# Reading a Nanobody Interface on Thymocyte Nuclear Protein 1, One Mutation at a Time

The target is human thymocyte nuclear protein 1, or possibly one domain of it. The binder is a nanobody, a single antibody domain that reaches its target mainly through three loops, CDR1, CDR2 and CDR3. Residues are numbered sequentially along each chain as shown.

Target sequence: MRVVCVCFQEMKFSIDDLAAAPNQTSCWDGVRNYQARNMMRDKMKAGDLGFFYHSSCPEPGIVGIVKVTKESYPDHSSWNKSSGHFDPRSVPESPIWFMVDVQLVRRLSRLISLHELKGYSDELQGLRLIARGSRLSIQPVAPDHWHRILALE

Starting nanobody: QVQLQESGGGLEQAGDSLRLSCAASGLTFEDYVDGWFRQAPGKEREFVAYILSSDGETYYTNSVKGRFTISRDNAKNTVYLQMNSLKPEDTAVYYCARDPDGGTGTDESDYDYWGQGTQVTVSS

In silico complex, binder last:
């Protein structure tokens, strides 16, 4: 079972938005970053767990746990010129961009902030989430890091 | 910290070939993008080609497609631009760049690291 951290800009898609979706499930369309595309297309599997992380907000941090419910499939919004995610390089015969579906497993009992996580840098060594300058939408989380972070709850 | 250094530029005649190299030093996580950009005199810098570190996928601007080939030697941490069938309009300073976060490939604002540039001049 793979564990990941899934980073969303809170203003664009919050944990409340996911919780309000049908069956608390949403497709994760609009990813236009090759690192995240490769994670979704090549590595994420149905049943994989992840942290739901709010970014670009006053207190960034982990707020919940999600599960991958549908493995990668082409992101059709890349072909729609009126979508906010159109990319003329991507065509249905040779799609560039992919998406997965995620479902809310549960909210955390409290926010585990990025500030707090950086205070555990020795225990979380190698976790890209707390590395300087990281802009990743998806990243792997080592099993040791996963359990350590959950222990902060 | 990544440092990039281009080499291999020079003066060529139309129809000739030239190979540019971009040596990288420093550490990058997986799934970065390496790109070539160029700036002709009096013009804005424009995208030329990119290559993904993950599986070697490539993309080219239309004006060089079929003539230029981007490639990468992982052991040497070096990216190349093979430029065949050169035209006078290929005259420019060529820059290599790296996006350590695996961005879109074509948007120069995604690239955090840049070389100093190498001049390519093509005479008719």
């Amino acid at each position: 079972m793979r564990v990941v951290c899934v980073c969303f800009q809170e203003m664009k898609f919050s944990i409340d938005d996911l919780a309000a979706a049908p069956n608390q499930t949403s497709c994760w369309d609009g990813v236009r970053n090759y690192q995240a595309r490769n994670m979704m297309r090549d590595k994420m599997k149905a049943g994989d767990l992840g942290f739901f992380y709010h970014s670009s907000c006053p207190e960034p941090g982990i707020v919940g746990i999600v599960k991958v419910t549908k493995e990668s499939y082409p992101d059709h919004s890349s072909w729609n010129k009126s979508s906010g995610h159109f990319d003329p390089r991507s065509v249905p015969e040779s799609p560039i961009w992919f998406m997965v579906d995620v479902q809310l497993v549960r909210r955390l009992s409290r926010l585990i902030s990025l500030h707090e996580l950086k205070g555990y840098s020795d225990e979380l060594q190698g976790l890209r989430l707390i590395a300087r300058g990281s802009r990743l939408s998806i990243q792997p989380v080592a099993p040791d890091h996963w359990h350590r972070i959950l222990a902060l709850e | 910290q990544v440092q990039l250094q281009e080499s291999g530029g020079g003066l060529e005649q139309a129809g000739d070939s030239l190979r540019l190299s971009c040596a990288a030093s420093g550490l990058t996580f997986e799934d970065y993008v390496d790109g070539w950009f160029r700036q002709a005199p009096g013009k804005e810098r424009e995208f030329v080609a990119y290559i993904l570190s993950s599986d070697g996928e490539t993309y080219y601007t239309n004006s060089v497609k079929g003539r230029f080939t981007i490639s990468r030697d992982n052991a040497k941490n070096t990216v190349y631009l093979q430029m065949n069938s050169l035209k006078p309009e290929d005259t420019a300073v060529y820059y290599c760049a790296r996006d350590p976060d695996g961005g879109t490939g074509t948007d120069e604002s995604d690239y955090d690291y840049w070389g100093q540039g190498t001049q390519v001049t093509v005479s008719s």

No binding was measured for anything described here: the structures and the outcomes alike are computed predictions.

In the starting model, the nanobody sits on a strongly basic patch of the target. Much of it is helical, with Tyr34, Gln35, Arg37, Asn38, Arg41, Asp42 and Lys43 in a row, and loop residues such as Arg89 and Leu136 lie alongside. CDR1 contributes Phe29, against target Arg128, and Asp31, which touches Gln35 and hydrogen-bonds to Asn38. In CDR2, Tyr50 and Leu52 rest on target Tyr34, while Asp55 and Glu57 form salt bridges with target arginines. CDR3 brings more acids, Asp99, Asp101 and Asp112, to target Arg135, and its Gly102 and Gly103 pair backbone to backbone with the target around Tyr34.

Each design below changes the best design so far, and replaces it only if it is predicted to do better.

## 1. Leu52 to Pro

The first design carries the CDR2 mutation Leu52 to Pro, and it is a poorer predicted binder than the start. Leu52 lies against the ring of target Tyr34, a greasy contact near the middle of the interface. The model finds no reliable placement for Pro52. Proline is smaller and more rigid than leucine, which probably costs some of that contact. The starting design remains the best so far.

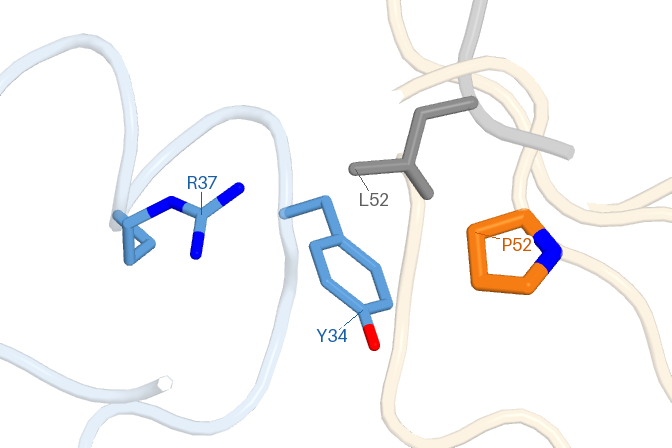
Leu52 to Pro in CDR2 (old side chain gray, new one orange), with target residues Tyr34 and Arg37 in blue. Only one of the repeated predictions is pictured each time, with dashes for its possible hydrogen bonds; the text counts only contacts that most of the models share.

## 2. Ser54 to Gly

Ser54 to Gly, also in CDR2, is predicted to weaken binding. Ser54 hydrogen-bonds to target Asn38. Glycine has no side chain, so nothing at this position can replace a side-chain contact, and the model is unsure how the residue sits. The lost polar group is a likely reason for the decline. The starting design stays in place.

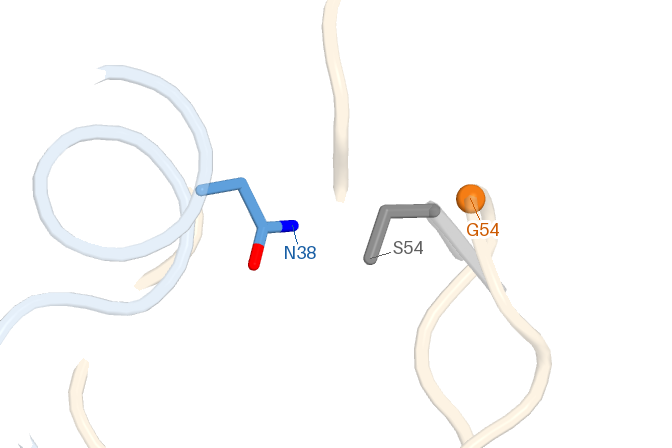
Ser54 to Gly in CDR2, shown beside target Asn38.

## 3. Ser54 to Tyr

With Ser54 to Tyr at the same position, the modelled interaction gets much stronger. The serine's hydrogen bond to Asn38 gives way to a broader contact: Tyr54 lies against target Asn38 and Asp42 and also hydrogen-bonds to Asp42. A large aromatic ring with a polar hydroxyl can offer both surface and a hydrogen bond, which plausibly explains the gain. This becomes the best design so far, and the next mutations are made on it.

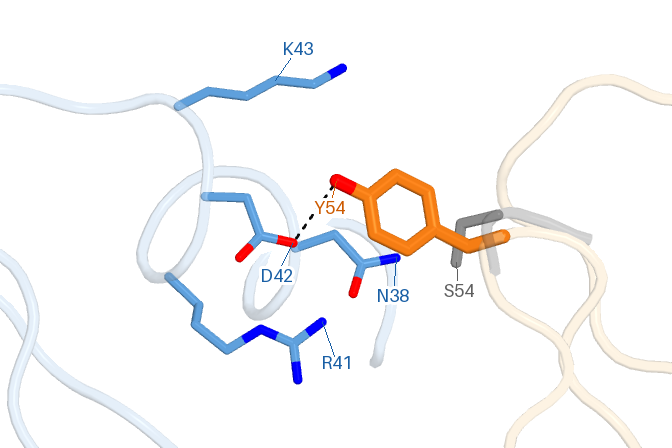
Ser54 to Tyr in CDR2, with target residues Asn38, Arg41, Asp42 and Lys43.

## 4. Leu52 to Tyr

Leu52 to Tyr is predicted to destabilize the complex severely. The leucine's contact with target Tyr34 is gone from the confident part of the model, and no dependable position for Tyr52 takes its place. Tyrosine is much bulkier than leucine, so crowding is a reasonable suspicion. The design with Tyr54 and Leu52 is kept.

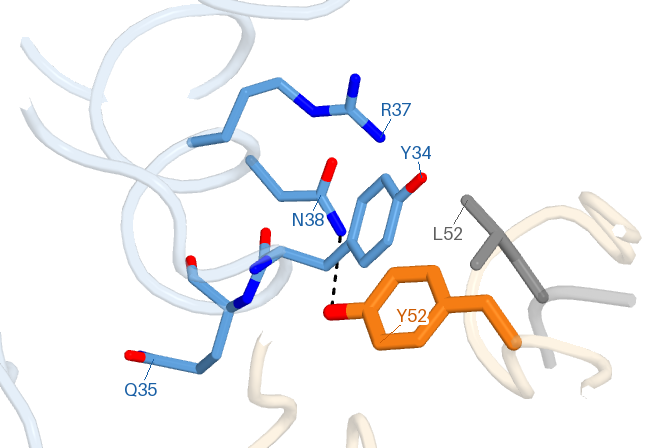
Leu52 to Tyr in CDR2, with target residues Tyr34, Gln35, Arg37 and Asn38.

## 5. Tyr54 to His

Tyr54 to His makes a far poorer predicted binder. Tyr54 has been covering target Asn38 and hydrogen-bonding to Asp42; for His54 the model settles on no clear arrangement. Histidine is also a polar ring, but a smaller one, and it may not cover the same ground. Tyr54 stays.

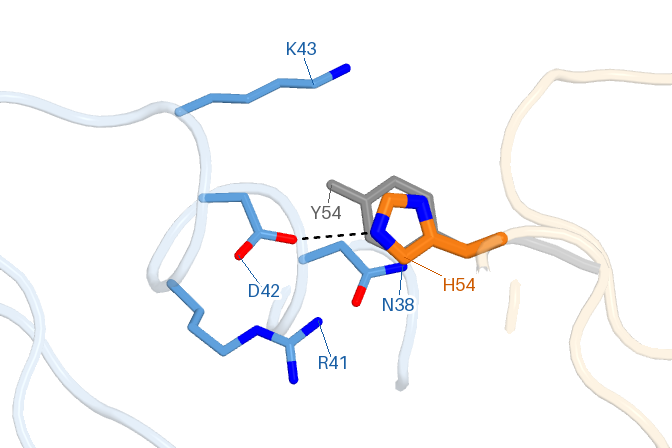
Tyr54 to His in CDR2, with target residues Asn38, Arg41, Asp42 and Lys43.

## 6. Asp31 to Tyr

In CDR1, Asp31 to Tyr causes the modelled interface to deteriorate sharply. Asp31 is a compact acid that touches target Gln35 and hydrogen-bonds to Asn38. Tyr31 has no well-defined pose. It is larger and lacks the negative charge, and either difference could matter on this basic surface. The best design so far keeps Asp31.

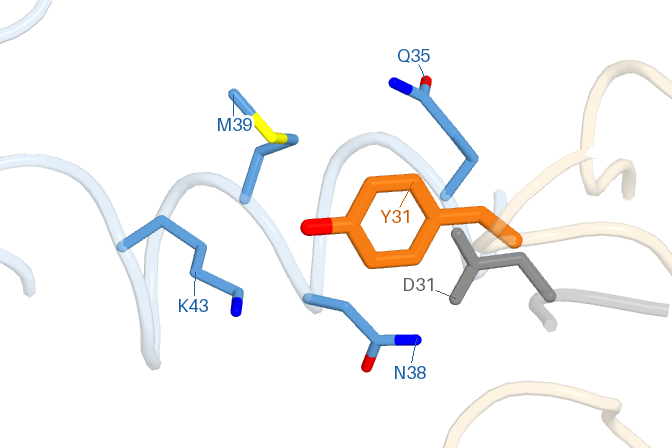
Asp31 to Tyr in CDR1, with target residues Gln35, Asn38, Met39 and Lys43.

## 7. Gly103 to Ser

Gly103 to Ser, in CDR3, leaves the predicted binding essentially unchanged. Residue 103 pairs with target Tyr34 through its backbone, and Ser103 keeps that pairing. The new side chain is small, which may be why it is tolerated. Elsewhere, the binder's Asp101 gains a salt bridge with target Arg128, yet no clear benefit follows. With no improvement to carry forward, Gly103 remains.

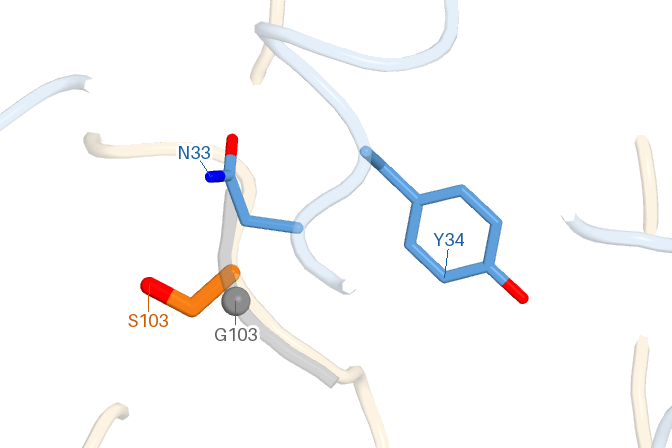
Gly103 to Ser in CDR3, beside target residues Asn33 and Tyr34.

## 8. Thr106 to Phe

Thr106 to Phe, further along CDR3, is also predicted to make next to no difference. Thr106 rests against target Arg89, and so does Phe106. The larger aromatic side chain preserves the contact without adding a new partner, which fits the flat result. Thr106 is retained.

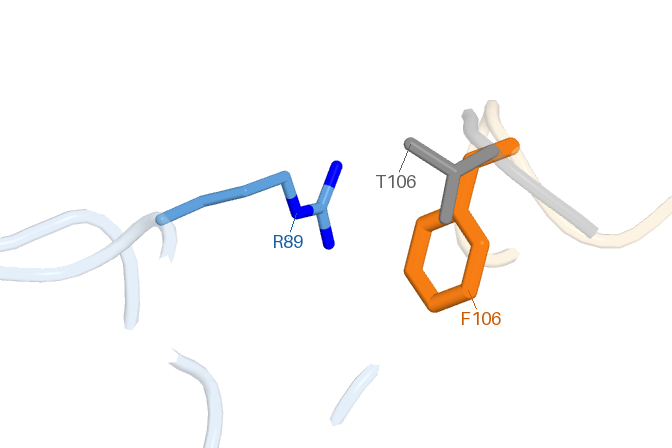
Thr106 to Phe in CDR3, with target Arg89.

## 9. Tyr54 to Thr

Back in CDR2, Tyr54 to Thr is predicted to weaken binding greatly. Threonine keeps a hydroxyl but has no ring, and the model no longer shows a trustworthy contact with Asn38 or Asp42. A hydroxyl alone therefore seems a weak substitute for the whole tyrosine. Tyr54 is carried on.

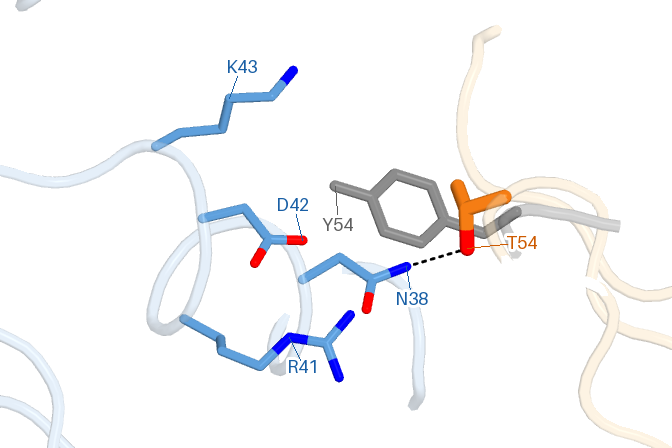
Tyr54 to Thr in CDR2, with target residues Asn38, Arg41, Asp42 and Lys43.

## 10. Tyr54 to Lys

With Tyr54 to Lys, the modelled interaction gets much weaker. Here the new side chain does find a partner: Lys54 forms a salt bridge with target Asp42. It also sits close to target Lys43, another positive charge, and the aromatic contact with Asn38 and Asp42 is lost. Repulsion and the missing ring may together outweigh the salt bridge. Asp101 again picks up a salt bridge with Arg128, but this does not rescue the design. Tyr54 holds its place.

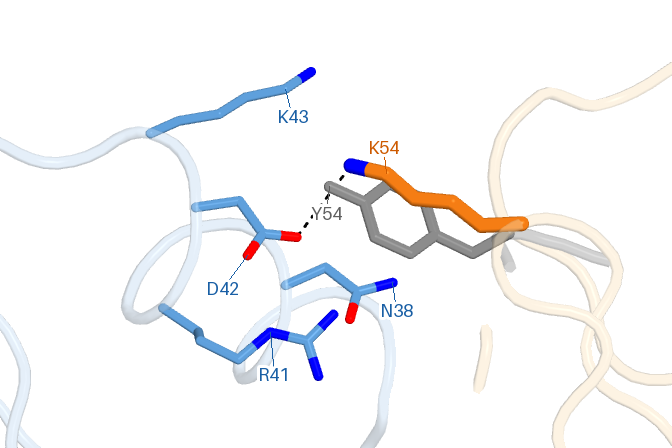
Tyr54 to Lys in CDR2, with target residues Asn38, Arg41, Asp42 and Lys43.

## 11. Gly105 to Tyr

Gly105 to Tyr, in CDR3, is a far poorer predicted binder. Gly105 makes only a marginal contact with target Arg89, so little is lost directly. The likelier problem is what arrives: a bulky side chain where there was none, for which the model has no convincing position. Gly105 is kept.

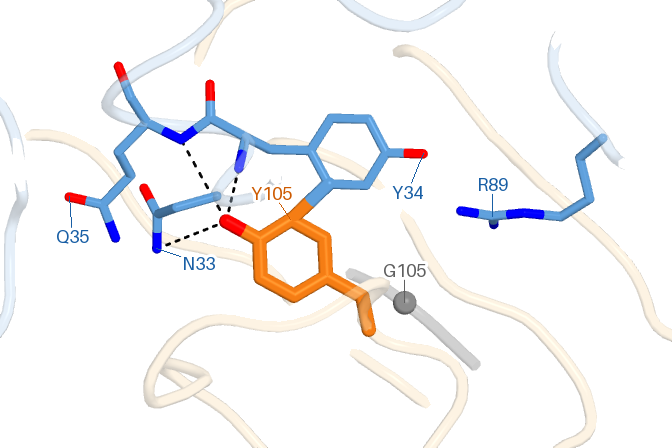
Gly105 to Tyr in CDR3, with target residues Asn33, Tyr34, Gln35 and Arg89.

## 12. Thr104 to Ser

Thr104 to Ser, next door in CDR3, is predicted to strengthen binding. The listed contact does not change: residue 104 hydrogen-bonds to target Arg89 through its own backbone, before and after. Serine is slightly smaller than threonine, but the contacts do not explain the gain. Ser104 joins Tyr54 in the best design so far.

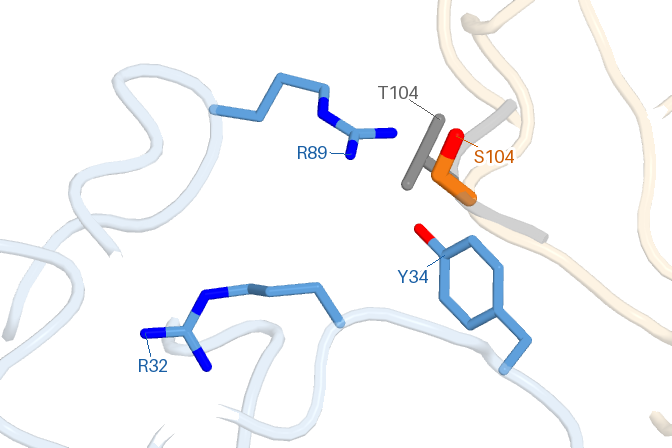
Thr104 to Ser in CDR3, with target residues Arg32, Tyr34 and Arg89.

## 13. Asp55 to Glu, Gly103 to Leu and Asp112 to Asn

This design combines three mutations, Asp55 to Glu in CDR2 with Gly103 to Leu and Asp112 to Asn in CDR3, and it is a poorer predicted binder. Glu55 keeps the salt bridge with target Arg41 but comes near Asp42, a like charge. Leu103 keeps the backbone pairing with Tyr34 and adds contacts with Asn33 and Arg135. Asn112 exchanges a salt bridge with Arg135 for an uncharged hydrogen bond. The charge changes at 55 and 112 look unfavorable, but the three effects cannot be separated. None of the mutations is carried forward.

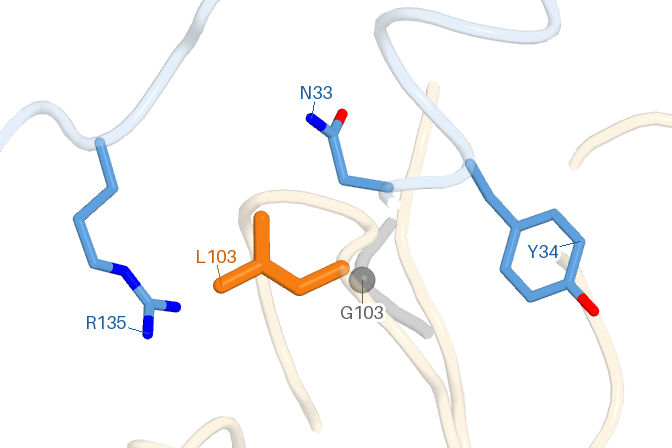
Gly103 to Leu, one of this design's three mutations, with target residues Asn33, Tyr34 and Arg135.

## 14. Tyr54 to Gly

Tyr54 to Gly is predicted to destabilize the complex heavily. It removes the entire side chain that lies over Asn38 and hydrogen-bonds to Asp42, and the model gives Gly54 no secure place. Loss of the ring and its hydroxyl is the simplest explanation. Tyr54 remains.

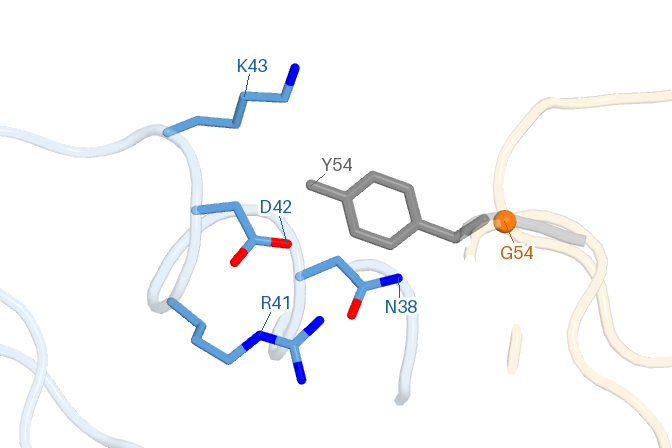
Tyr54 to Gly in CDR2, with target residues Asn38, Arg41, Asp42 and Lys43.

## 15. Val33 to Ile, Ser104 to Asp and Asp107 to Pro

Val33 to Ile in CDR1, together with Ser104 to Asp and Asp107 to Pro in CDR3, gives a better predicted binder. Val33 had no lasting contact with the target, whereas the slightly longer Ile33 reaches Tyr34. Asp104 keeps the backbone hydrogen bond to Arg89 and adds a salt bridge with it, despite lying near target Asp87. Residue 107 has no steady contact either way. The new contacts at 33 and 104 may contribute, but the mutations were not tested apart. All three enter the best design so far.

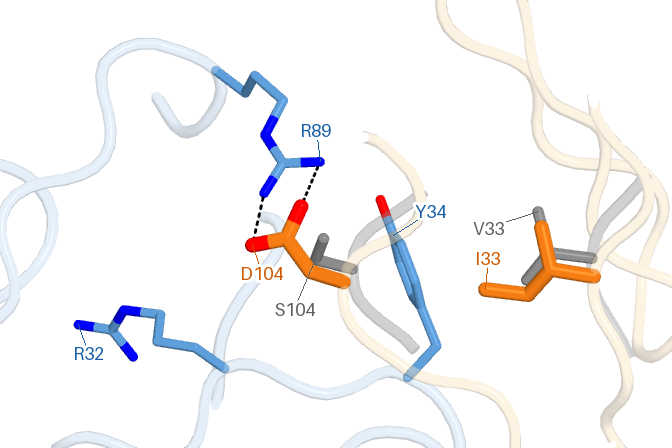
Ser104 to Asp and Val33 to Ile, with target residues Arg32, Tyr34 and Arg89.

## 16. Tyr50 to Val

Tyr50 to Val, in CDR2, makes the modelled interface much worse. Tyr50 lies against target Tyr34 and hydrogen-bonds to both Tyr34 and Arg89; Val50 makes no steady contact. Neighbors shift too: the binder's Tyr59 moves from Arg89 to Tyr34, and Asp31 loses its hydrogen bond to Asn38. Valine is smaller and cannot hydrogen-bond through its side chain, which probably accounts for much of the loss. Tyr50 stays.

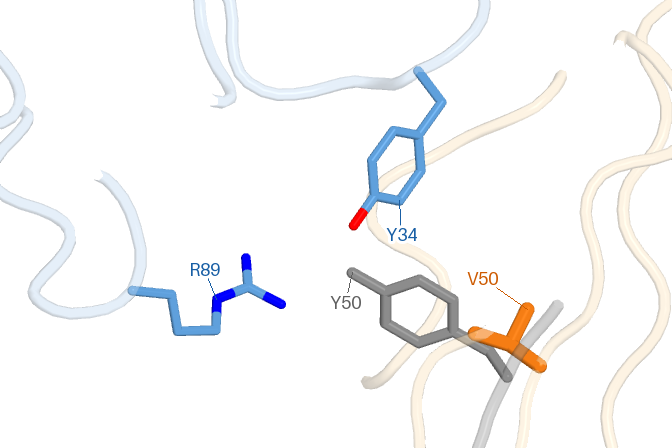
Tyr50 to Val in CDR2, with target residues Tyr34 and Arg89.

## The best design overall

The best design overall is the one with Ile33, Tyr54, Asp104 and Pro107. It is predicted to bind far better than the start, and its interface is modelled with confidence.

Final nanobody: QVQLQESGGGLEQAGDSLRLSCAASGLTFEDYIDGWFRQAPGKEREFVAYILSYDGETYYTNSVKGRFTISRDNAKNTVYLQMNSLKPEDTAVYYCARDPDGGDGTPESDYDYWGQGTQVTVSS

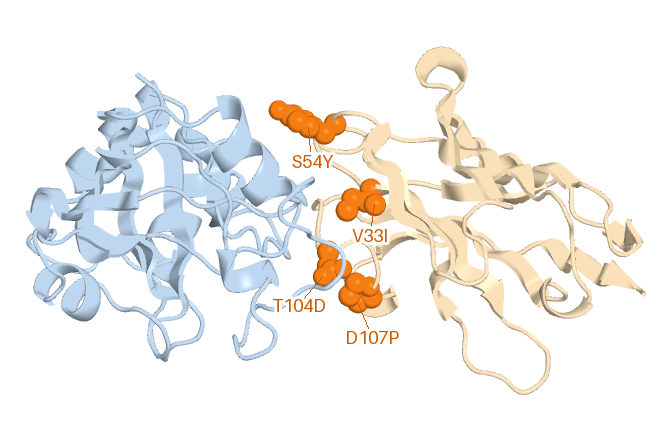
The whole final complex, with the target in pale blue, the nanobody in pale orange, and the side chains that differ from the start as orange spheres.

## What this target wants from a binder

The predictions favor a binder that covers target Tyr34 and the neighboring helix while answering the many arginines with acids. Position 54 gives the clearest lesson: tyrosine, facing Asn38 and Asp42, is favored over serine, glycine, histidine, threonine and lysine. Position 50 also favors tyrosine over valine, and position 52 favors leucine over both proline and the bulkier tyrosine.

At position 31, a compact acid is preferred to tyrosine. Asp55 and Glu57 meet Arg37 and Arg41 in the final model, though Glu57 was never varied and Asp55 only alongside other changes. At 104, serine is favored over threonine, and aspartate may be better still, since it can pair with Arg89; that gain came with Ile33 and Pro107, so the credit is shared.

In CDR3, Gly103 tolerates serine, while leucine there was tried only in a losing combination. Gly105 should not become tyrosine. Overall, the predictions advise against adding bulk at 52 or 105, stripping the aromatic side chains from 50 or 54, or placing a positive charge at 54 near Lys43.